Interviewer: Which surface of the target does this nanobody cover?

Designer: A mostly helical patch, with adjoining loops, on the putative catalytic core domain of a MazG NTP pyrophosphohydrolase from a Gammaproteobacteria bacterium. Nothing here is measured: every structure and effect on binding is a computed prediction.

Interviewer: The target sequence is: MTFAKEWKTVQAKIHKNAVDRGFWDNERNEGELIALIHSELSEGLEALRKDLDDDKVPEFKGIEAELADAVIRIMDYAEGYNYRVVEAIEAKMAMNKTRERMHGKKF

The starting nanobody is: QVQLVESGGGLVQAGGSLRLSCAASRRTDDILRMAWFRQAPGKEREFVAKINIYTSHATYGDSVKGRFTISRDNAEYLVYLQMDSLKPEDTAVYYCAAEVLDENADNPYIEMYWGQGTQVTVSS

The predicted pose of the binder on its target:
Amino acid sequence: MTFAKEWKTVQAKIHKNAVDRGFWDNERNEGELIALIHSELSEGLEALRKDLDDDKVPEFKGIEAELADAVIRIMDYAEGYNYRVVEAIEAKMAMNKTRERMHGKKF
Amino acid sequence: QVQLVESGGGLVQAGGSLRLSCAASRRTDDILRMAWFRQAPGKEREFVAKINIYTSHATYGDSVKGRFTISRDNAEYLVYLQMDSLKPEDTAVYYCAAEVLDENADNPYIEMYWGQGTQVTVSS
């Protein structure tokens, strides 16, 4: 199974759980969804400032849990709007590999 | 397994309209999206439209955006493709597809199921 196939499977499971919990019962606002992703990253910053462990999964640092929450929100958002995030990740990875070889060599 | 049955294909004049239907049978698994693809003679299969079954959010291929509308009927697990302002370039076999999360497998994964196709011919 390819990376993209595994990512899409996890993404679908995350979205199904969000749907089952009622988060998609009404039309969503994309700006709100973006803001909620930002809020998870802000919680991660706070965890770093205070060196916190996660309250619900204490074997992880707070920053690790909040990064996971941000990724979960990204995957749910992408599935709900049919965005091709994993395909874009793979394309960006290929582009960045080429760019790194040429980085700082303009002129 | 999911079986898909398309209907509504035929011959139509340029500028006209057609409506395709796709019915999904044995919906015992999670259908995530349903979609339409098309294949013209000598060309590769082209994405036309898809709809997220949970949210009803629709996405369209560039060549049909603004002219085609995908929709669903919640009560019947039916998906429609309304094709307006048809052009000769729209001539193709149209296939219904379903993206299904197969939770019955030892290693759950997303699988695509395909219908048999229905011919759409747009005369100039």

Numbering is sequential along each chain, with no antibody scheme. Each trial is compared with the parent sequence, the best so far. What about the nanobody mutation T59->S, in CDR2?

Designer: T59 hydrogen-bonds to the target's N82. The mutation is predicted to be neutral. Serine only grazes N82, so that bond seems dispensable.

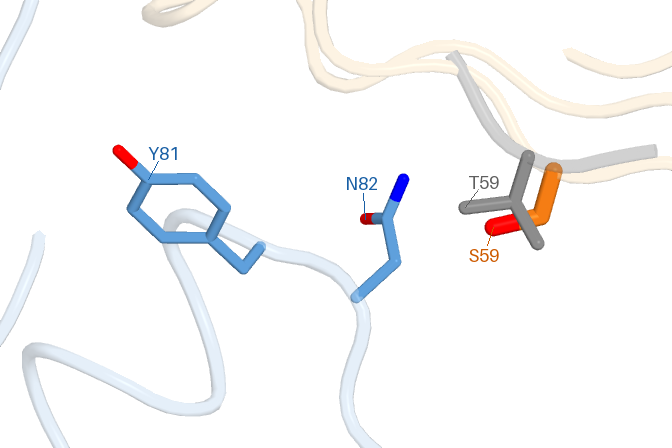
T59->S near target Y81 and N82, with the old side chain gray, the new one orange and target residues blue. The close-ups each come from a single predicted structure, whose polar contacts are dashed; the discussion ignores those that don't recur across predictions.

Interviewer: And H57->W, also in CDR2?

Designer: H57 rests on target Y81 and bonds to its backbone, while its own backbone bonds to N82. The prediction is neutral. Tryptophan keeps all this and also leans on N82, apparently gaining little from its size.

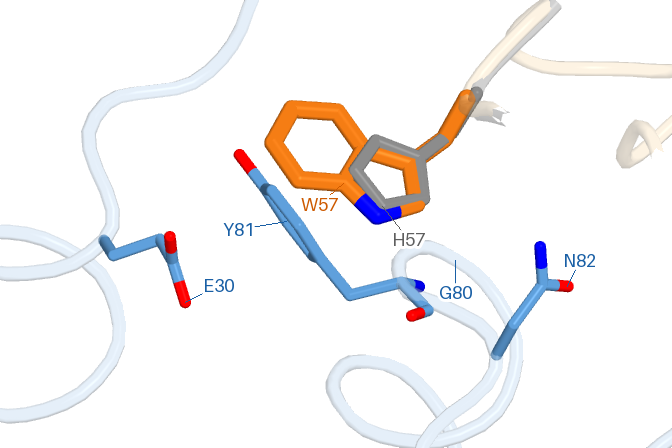
H57->W near target E30, G80, Y81 and N82.

Interviewer: What if that histidine on Y81 shrinks, with H57->N?

Designer: That is predicted to be neutral too. Asparagine's side-chain bond goes to the backbone of target G80 instead, while the Y81 packing and backbone bond to N82 remain. A ring seems unnecessary.

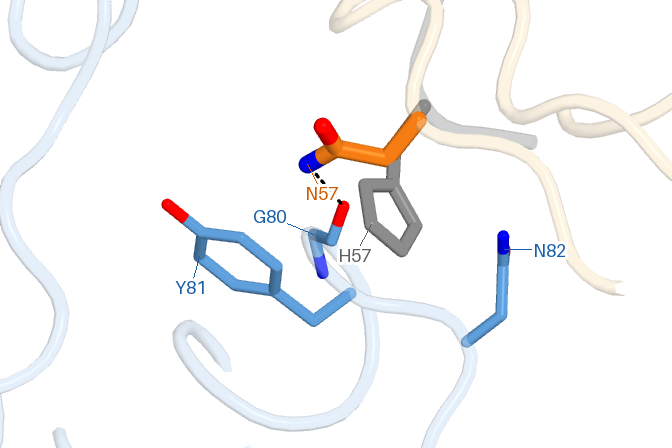
H57->N near target G80, Y81 and N82.

Interviewer: How does L101->K fare in CDR3?

Designer: L101 just brushes target T9 and K13. Lysine is predicted to be strongly deleterious, leaving no reliable binding pose. A positive charge may be unwelcome beside K13, on a helix already rich in lysine.

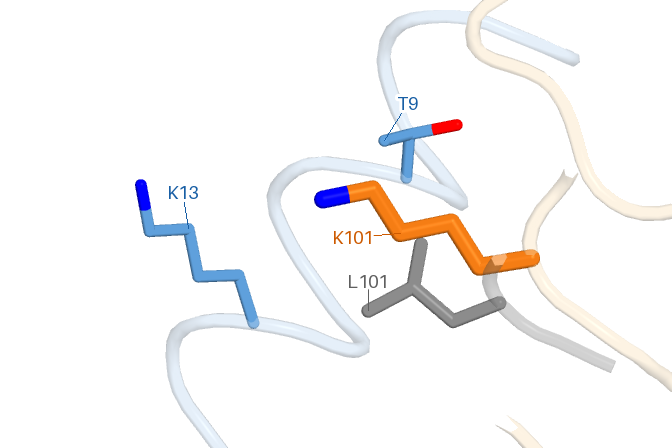
L101->K near target T9 and K13.

Interviewer: And Y109->R, further along CDR3?

Designer: Y109 lies against target M1 and K5. The expected effect is neutral. Arginine keeps only the M1 contact, suggesting that the packing on K5 adds little.

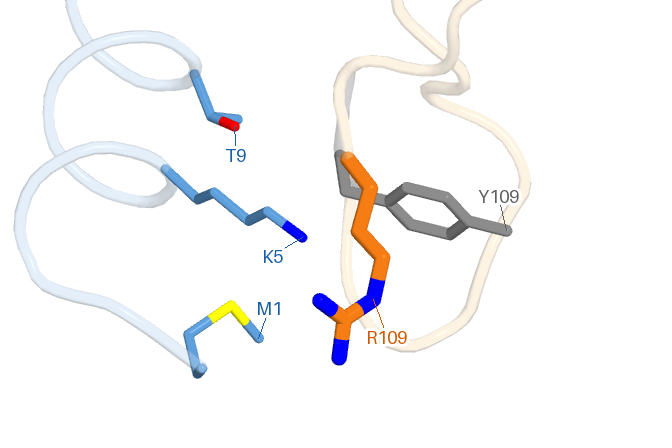
Y109->R near target M1, K5 and T9.

Interviewer: What about replacing that tyrosine on M1 and K5 with something smaller, Y109->N?

Designer: Again the prediction is neutral. Asparagine also retains M1 alone, so this position seems tolerant of both size and charge.

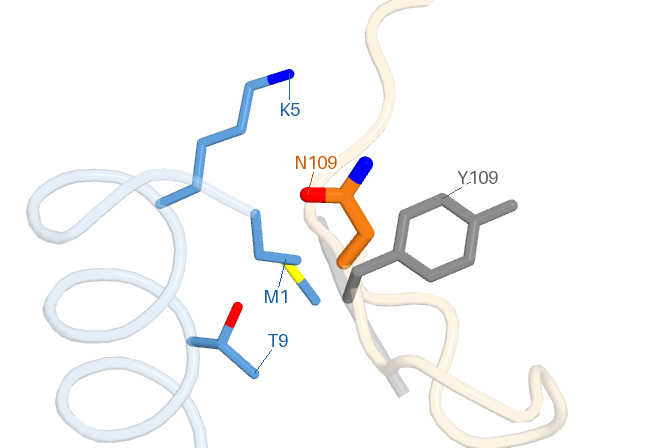
Y109->N near target M1, K5 and T9.

Interviewer: What does N52->P do in CDR2?

Designer: N52 hydrogen-bonds to the backbone of target E79. Proline is predicted to be neutral. It sits against G80, and the nanobody's 57 and 59 lose their bonds to N82. In exchange, its S56 backbone bonds to target E27 and L101 meets K13, which may compensate.

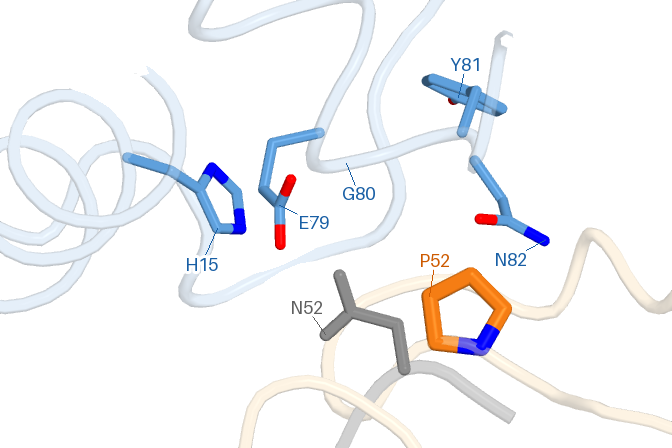
N52->P near target H15, E79, G80, Y81 and N82.

Interviewer: And nearby, Y54->F?

Designer: Y54 packs against target V19. Removing the hydroxyl is predicted to be neutral. Phenylalanine covers V19 too, so the ring probably makes the useful contact.

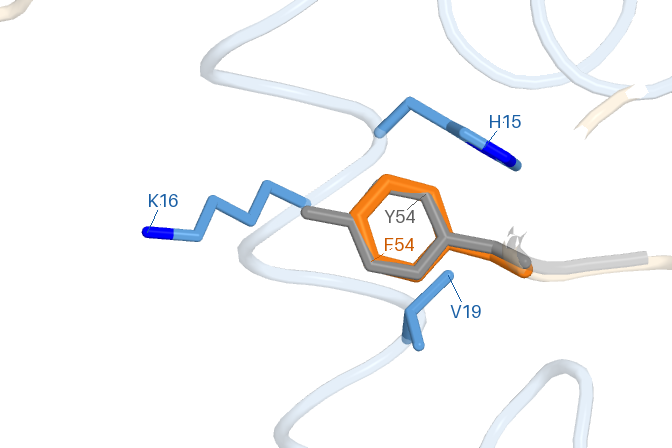
Y54->F near target H15, K16 and V19.

Interviewer: What happens with R33->Y in CDR1?

Designer: R33 forms a salt bridge with target E79. The mutation comes out neutral in the prediction. Tyrosine bonds to the backbones of E79 and N82 and packs on N82. The nanobody's K50 and T59 add contacts with N82, and N52 bonds to target H15, though H57 loses its N82 bond. This rearrangement may offset the missing salt bridge.

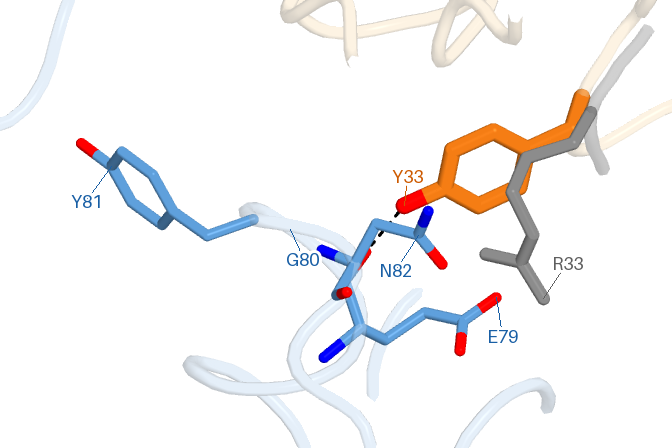
R33->Y near target E79, G80, Y81 and N82.

Interviewer: How about N52->Q, at the asparagine bonded to the target's E79 backbone?

Designer: This is predicted to be beneficial, and it enters the parent sequence. Glutamine bonds to E79 and packs against N82, plausibly helped by its longer reach. In CDR3, the I110 backbone gains a bond to target T9, and E111 forms a salt bridge with K5.

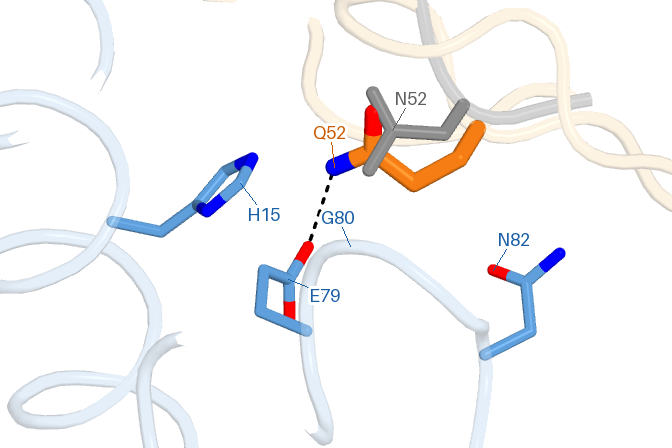
N52->Q near target H15, E79, G80 and N82.

Interviewer: And L32->Y in CDR1?

Designer: L32 rests on target A12. Tyrosine is predicted to be beneficial and is carried forward. It touches both A12 and E79, so its ring may suit the space between them. The nanobody's L101 also reaches A12, while I110 packs on target K5 and moves its backbone bond there from T9.

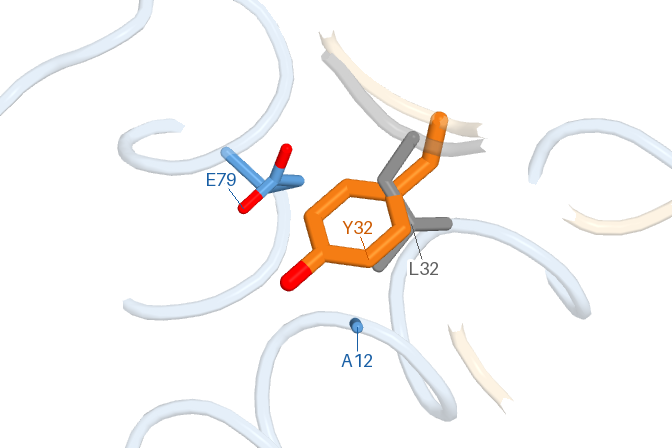
L32->Y near target A12 and E79.

Interviewer: On that parent sequence, what does H57->V do?

Designer: H57 now packs on target Y81 and bonds through its backbone to N82. Valine is predicted to be neutral, so it is not adopted here. It preserves both contacts, which evidently need no polar side chain.

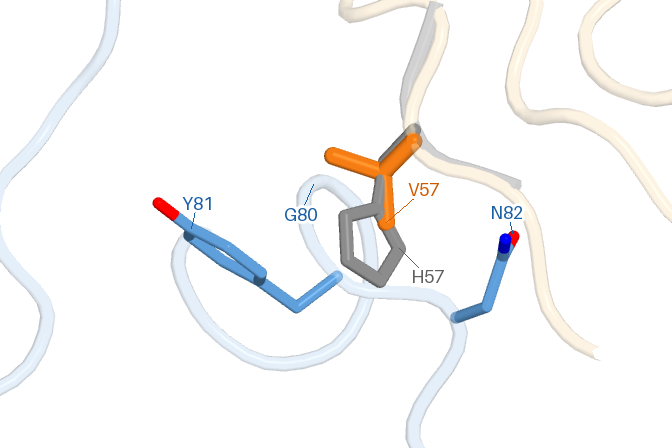
H57->V near target G80, Y81 and N82.

Interviewer: What about Y32->R, I51->L and Y109->F together?

Designer: Y32 touches target A12 and E79, I51 skims N82, and Y109 now only grazes M1 and T9. The set is predicted to be neutral. R32 packs on A12 and bonds to its backbone, L51 has no lasting contact, and F109 rests on M1. The nanobody's L101 leaves A12, E103 loses a salt bridge with target K16, and I110's backbone bond returns to T9. Gains and losses may cancel.

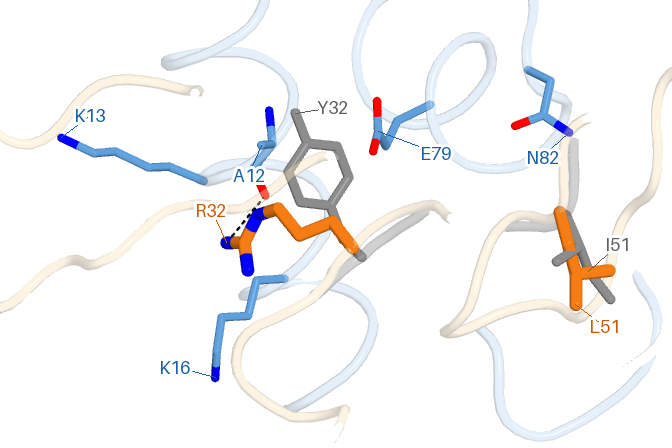
Y32->R and I51->L near target A12, K13, K16, E79 and N82.

Interviewer: And Q52->Y with Y54->W and Y109->S?

Designer: Q52 engages target E79 and N82, Y54 covers V19, and Y109 brushes M1 and T9. A strongly deleterious effect is predicted, with no dependable pose. The enlarged CDR2 residues might crowd each other or the target, but no mutation is isolated.

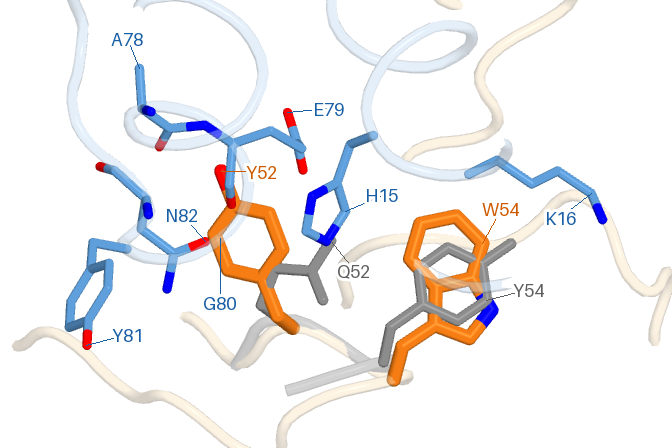
Q52->Y and Y54->W, overlaid on the parent's pose, near target H15, K16, A78, E79, G80, Y81 and N82.

Interviewer: How do A58->I, T59->V and P108->W fare?

Designer: A58 lightly touches target N82, T59 bonds to it, and P108 in CDR3 lies against K13. Together they are predicted to be severely deleterious, and no convincing pose emerges. Added bulk or a reshaped CDR3 could be responsible. The lost T59 bond seems insufficient, given the serine result.

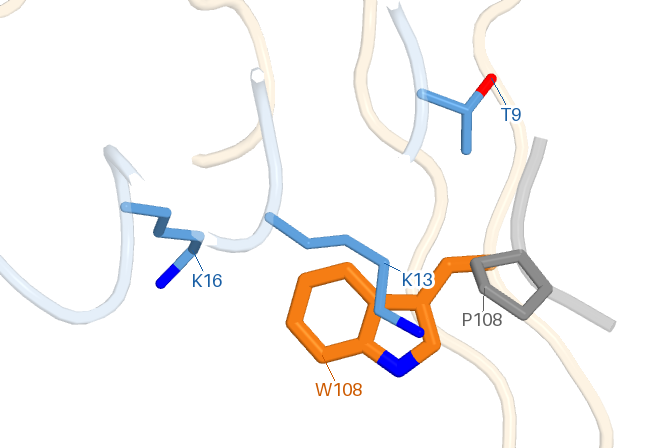
P108->W near target T9, K13 and K16.

Interviewer: What about Q52->N, Y54->Q and A58->I?

Designer: These replace the residues that engage target E79 and N82, cover V19, and skim N82, respectively. The prediction is strongly deleterious, without a trustworthy pose. Asparagine at 52 supported a pose earlier, so suspicion falls more on the lost ring at 54 or the bulk at 58, though neither is tested alone.

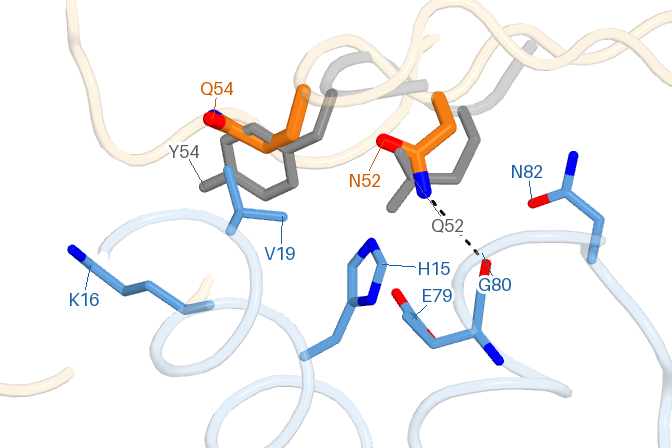
Q52->N and Y54->Q near target H15, K16, V19, E79, G80 and N82.

Interviewer: And Y32->W?

Designer: Y32 spans target A12 and E79. Tryptophan is predicted to be strongly deleterious. It keeps A12 but lies against H15 and K16 instead of E79. The nanobody's Q52 switches its bond from E79 to H15, and I110 leaves K5 and bonds to T9. The broader ring may disturb the arrangement around E79.

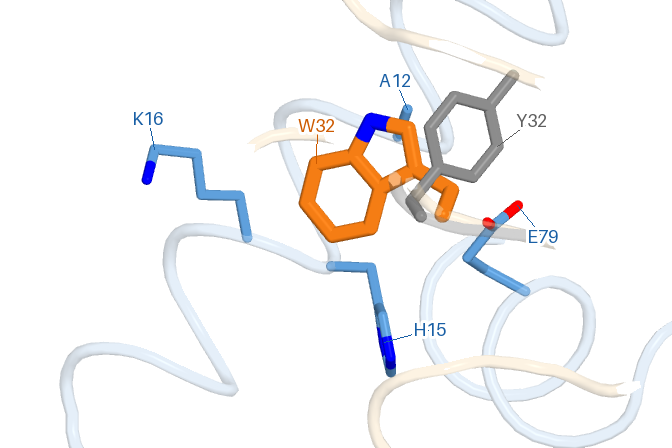
Y32->W near target A12, H15, K16 and E79.

Interviewer: What about D30->S, H57->V and Y109->T?

Designer: D30 in CDR1 packs on target K16, H57 contacts Y81 and N82, and Y109 brushes M1 and T9. The combination is predicted to be beneficial and becomes the parent sequence. S30 has no persistent contact, V57 keeps histidine's contacts, and T109 grazes M1, K5 and T9. I110's backbone bond shifts from K5 to T9. These contacts don't explain the gain, and although valine alone was neutral, the credit belongs to the set.

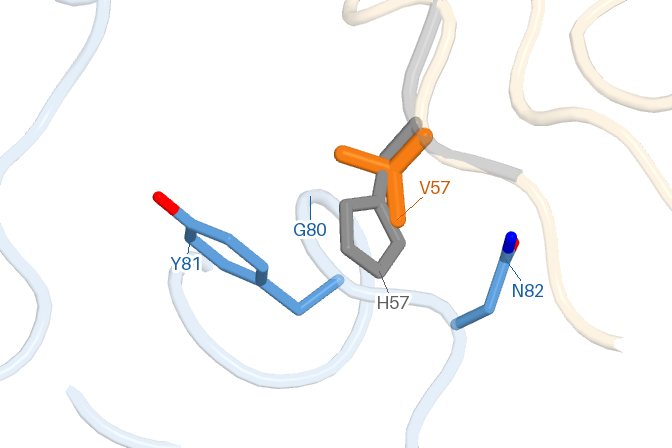
H57->V near target G80, Y81 and N82.

Interviewer: Which design is best overall?

Designer: That one, carrying D30->S, L32->Y, N52->Q, H57->V and Y109->T. It is predicted to be far better than the start, with moderate confidence in the modelled interface.

Its sequence is: QVQLVESGGGLVQAGGSLRLSCAASRRTDSIYRMAWFRQAPGKEREFVAKIQIYTSVATYGDSVKGRFTISRDNAEYLVYLQMDSLKPEDTAVYYCAAEVLDENADNPTIEMYWGQGTQVTVSS

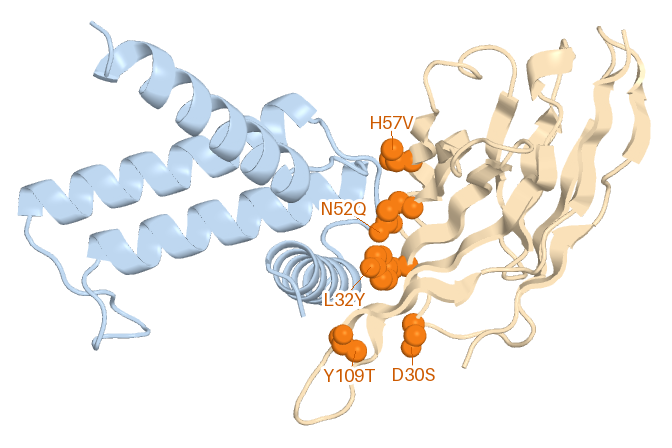
The whole final complex, with the target pale blue, the nanobody pale orange and side chains that differ from the start as orange spheres.

Interviewer: So what does this target want from a binder?

Designer: Around target E79 and N82, the predictions favor glutamine at nanobody position 52 and tyrosine at 32, which also covers A12. R33 supplies a salt bridge, though tyrosine is tolerated, and K50 and T59 add bonds to N82. An aromatic ring at 54 suits H15 and V19, while T55, never varied, meets W24 and G80.

Along the target's lysine-rich helix, the modelled interface uses nonpolar L101, P108 and I110, with acidic E103 against K16 and E111 paired with K5. Positions 57 and 109 accept varied side chains.

The predictions argue against lysine at 101 and tryptophan at 32. Less certainly, because those mutations came in groups, they discourage added bulk at 52, 54, 58 and 108, or losing the ring at 54.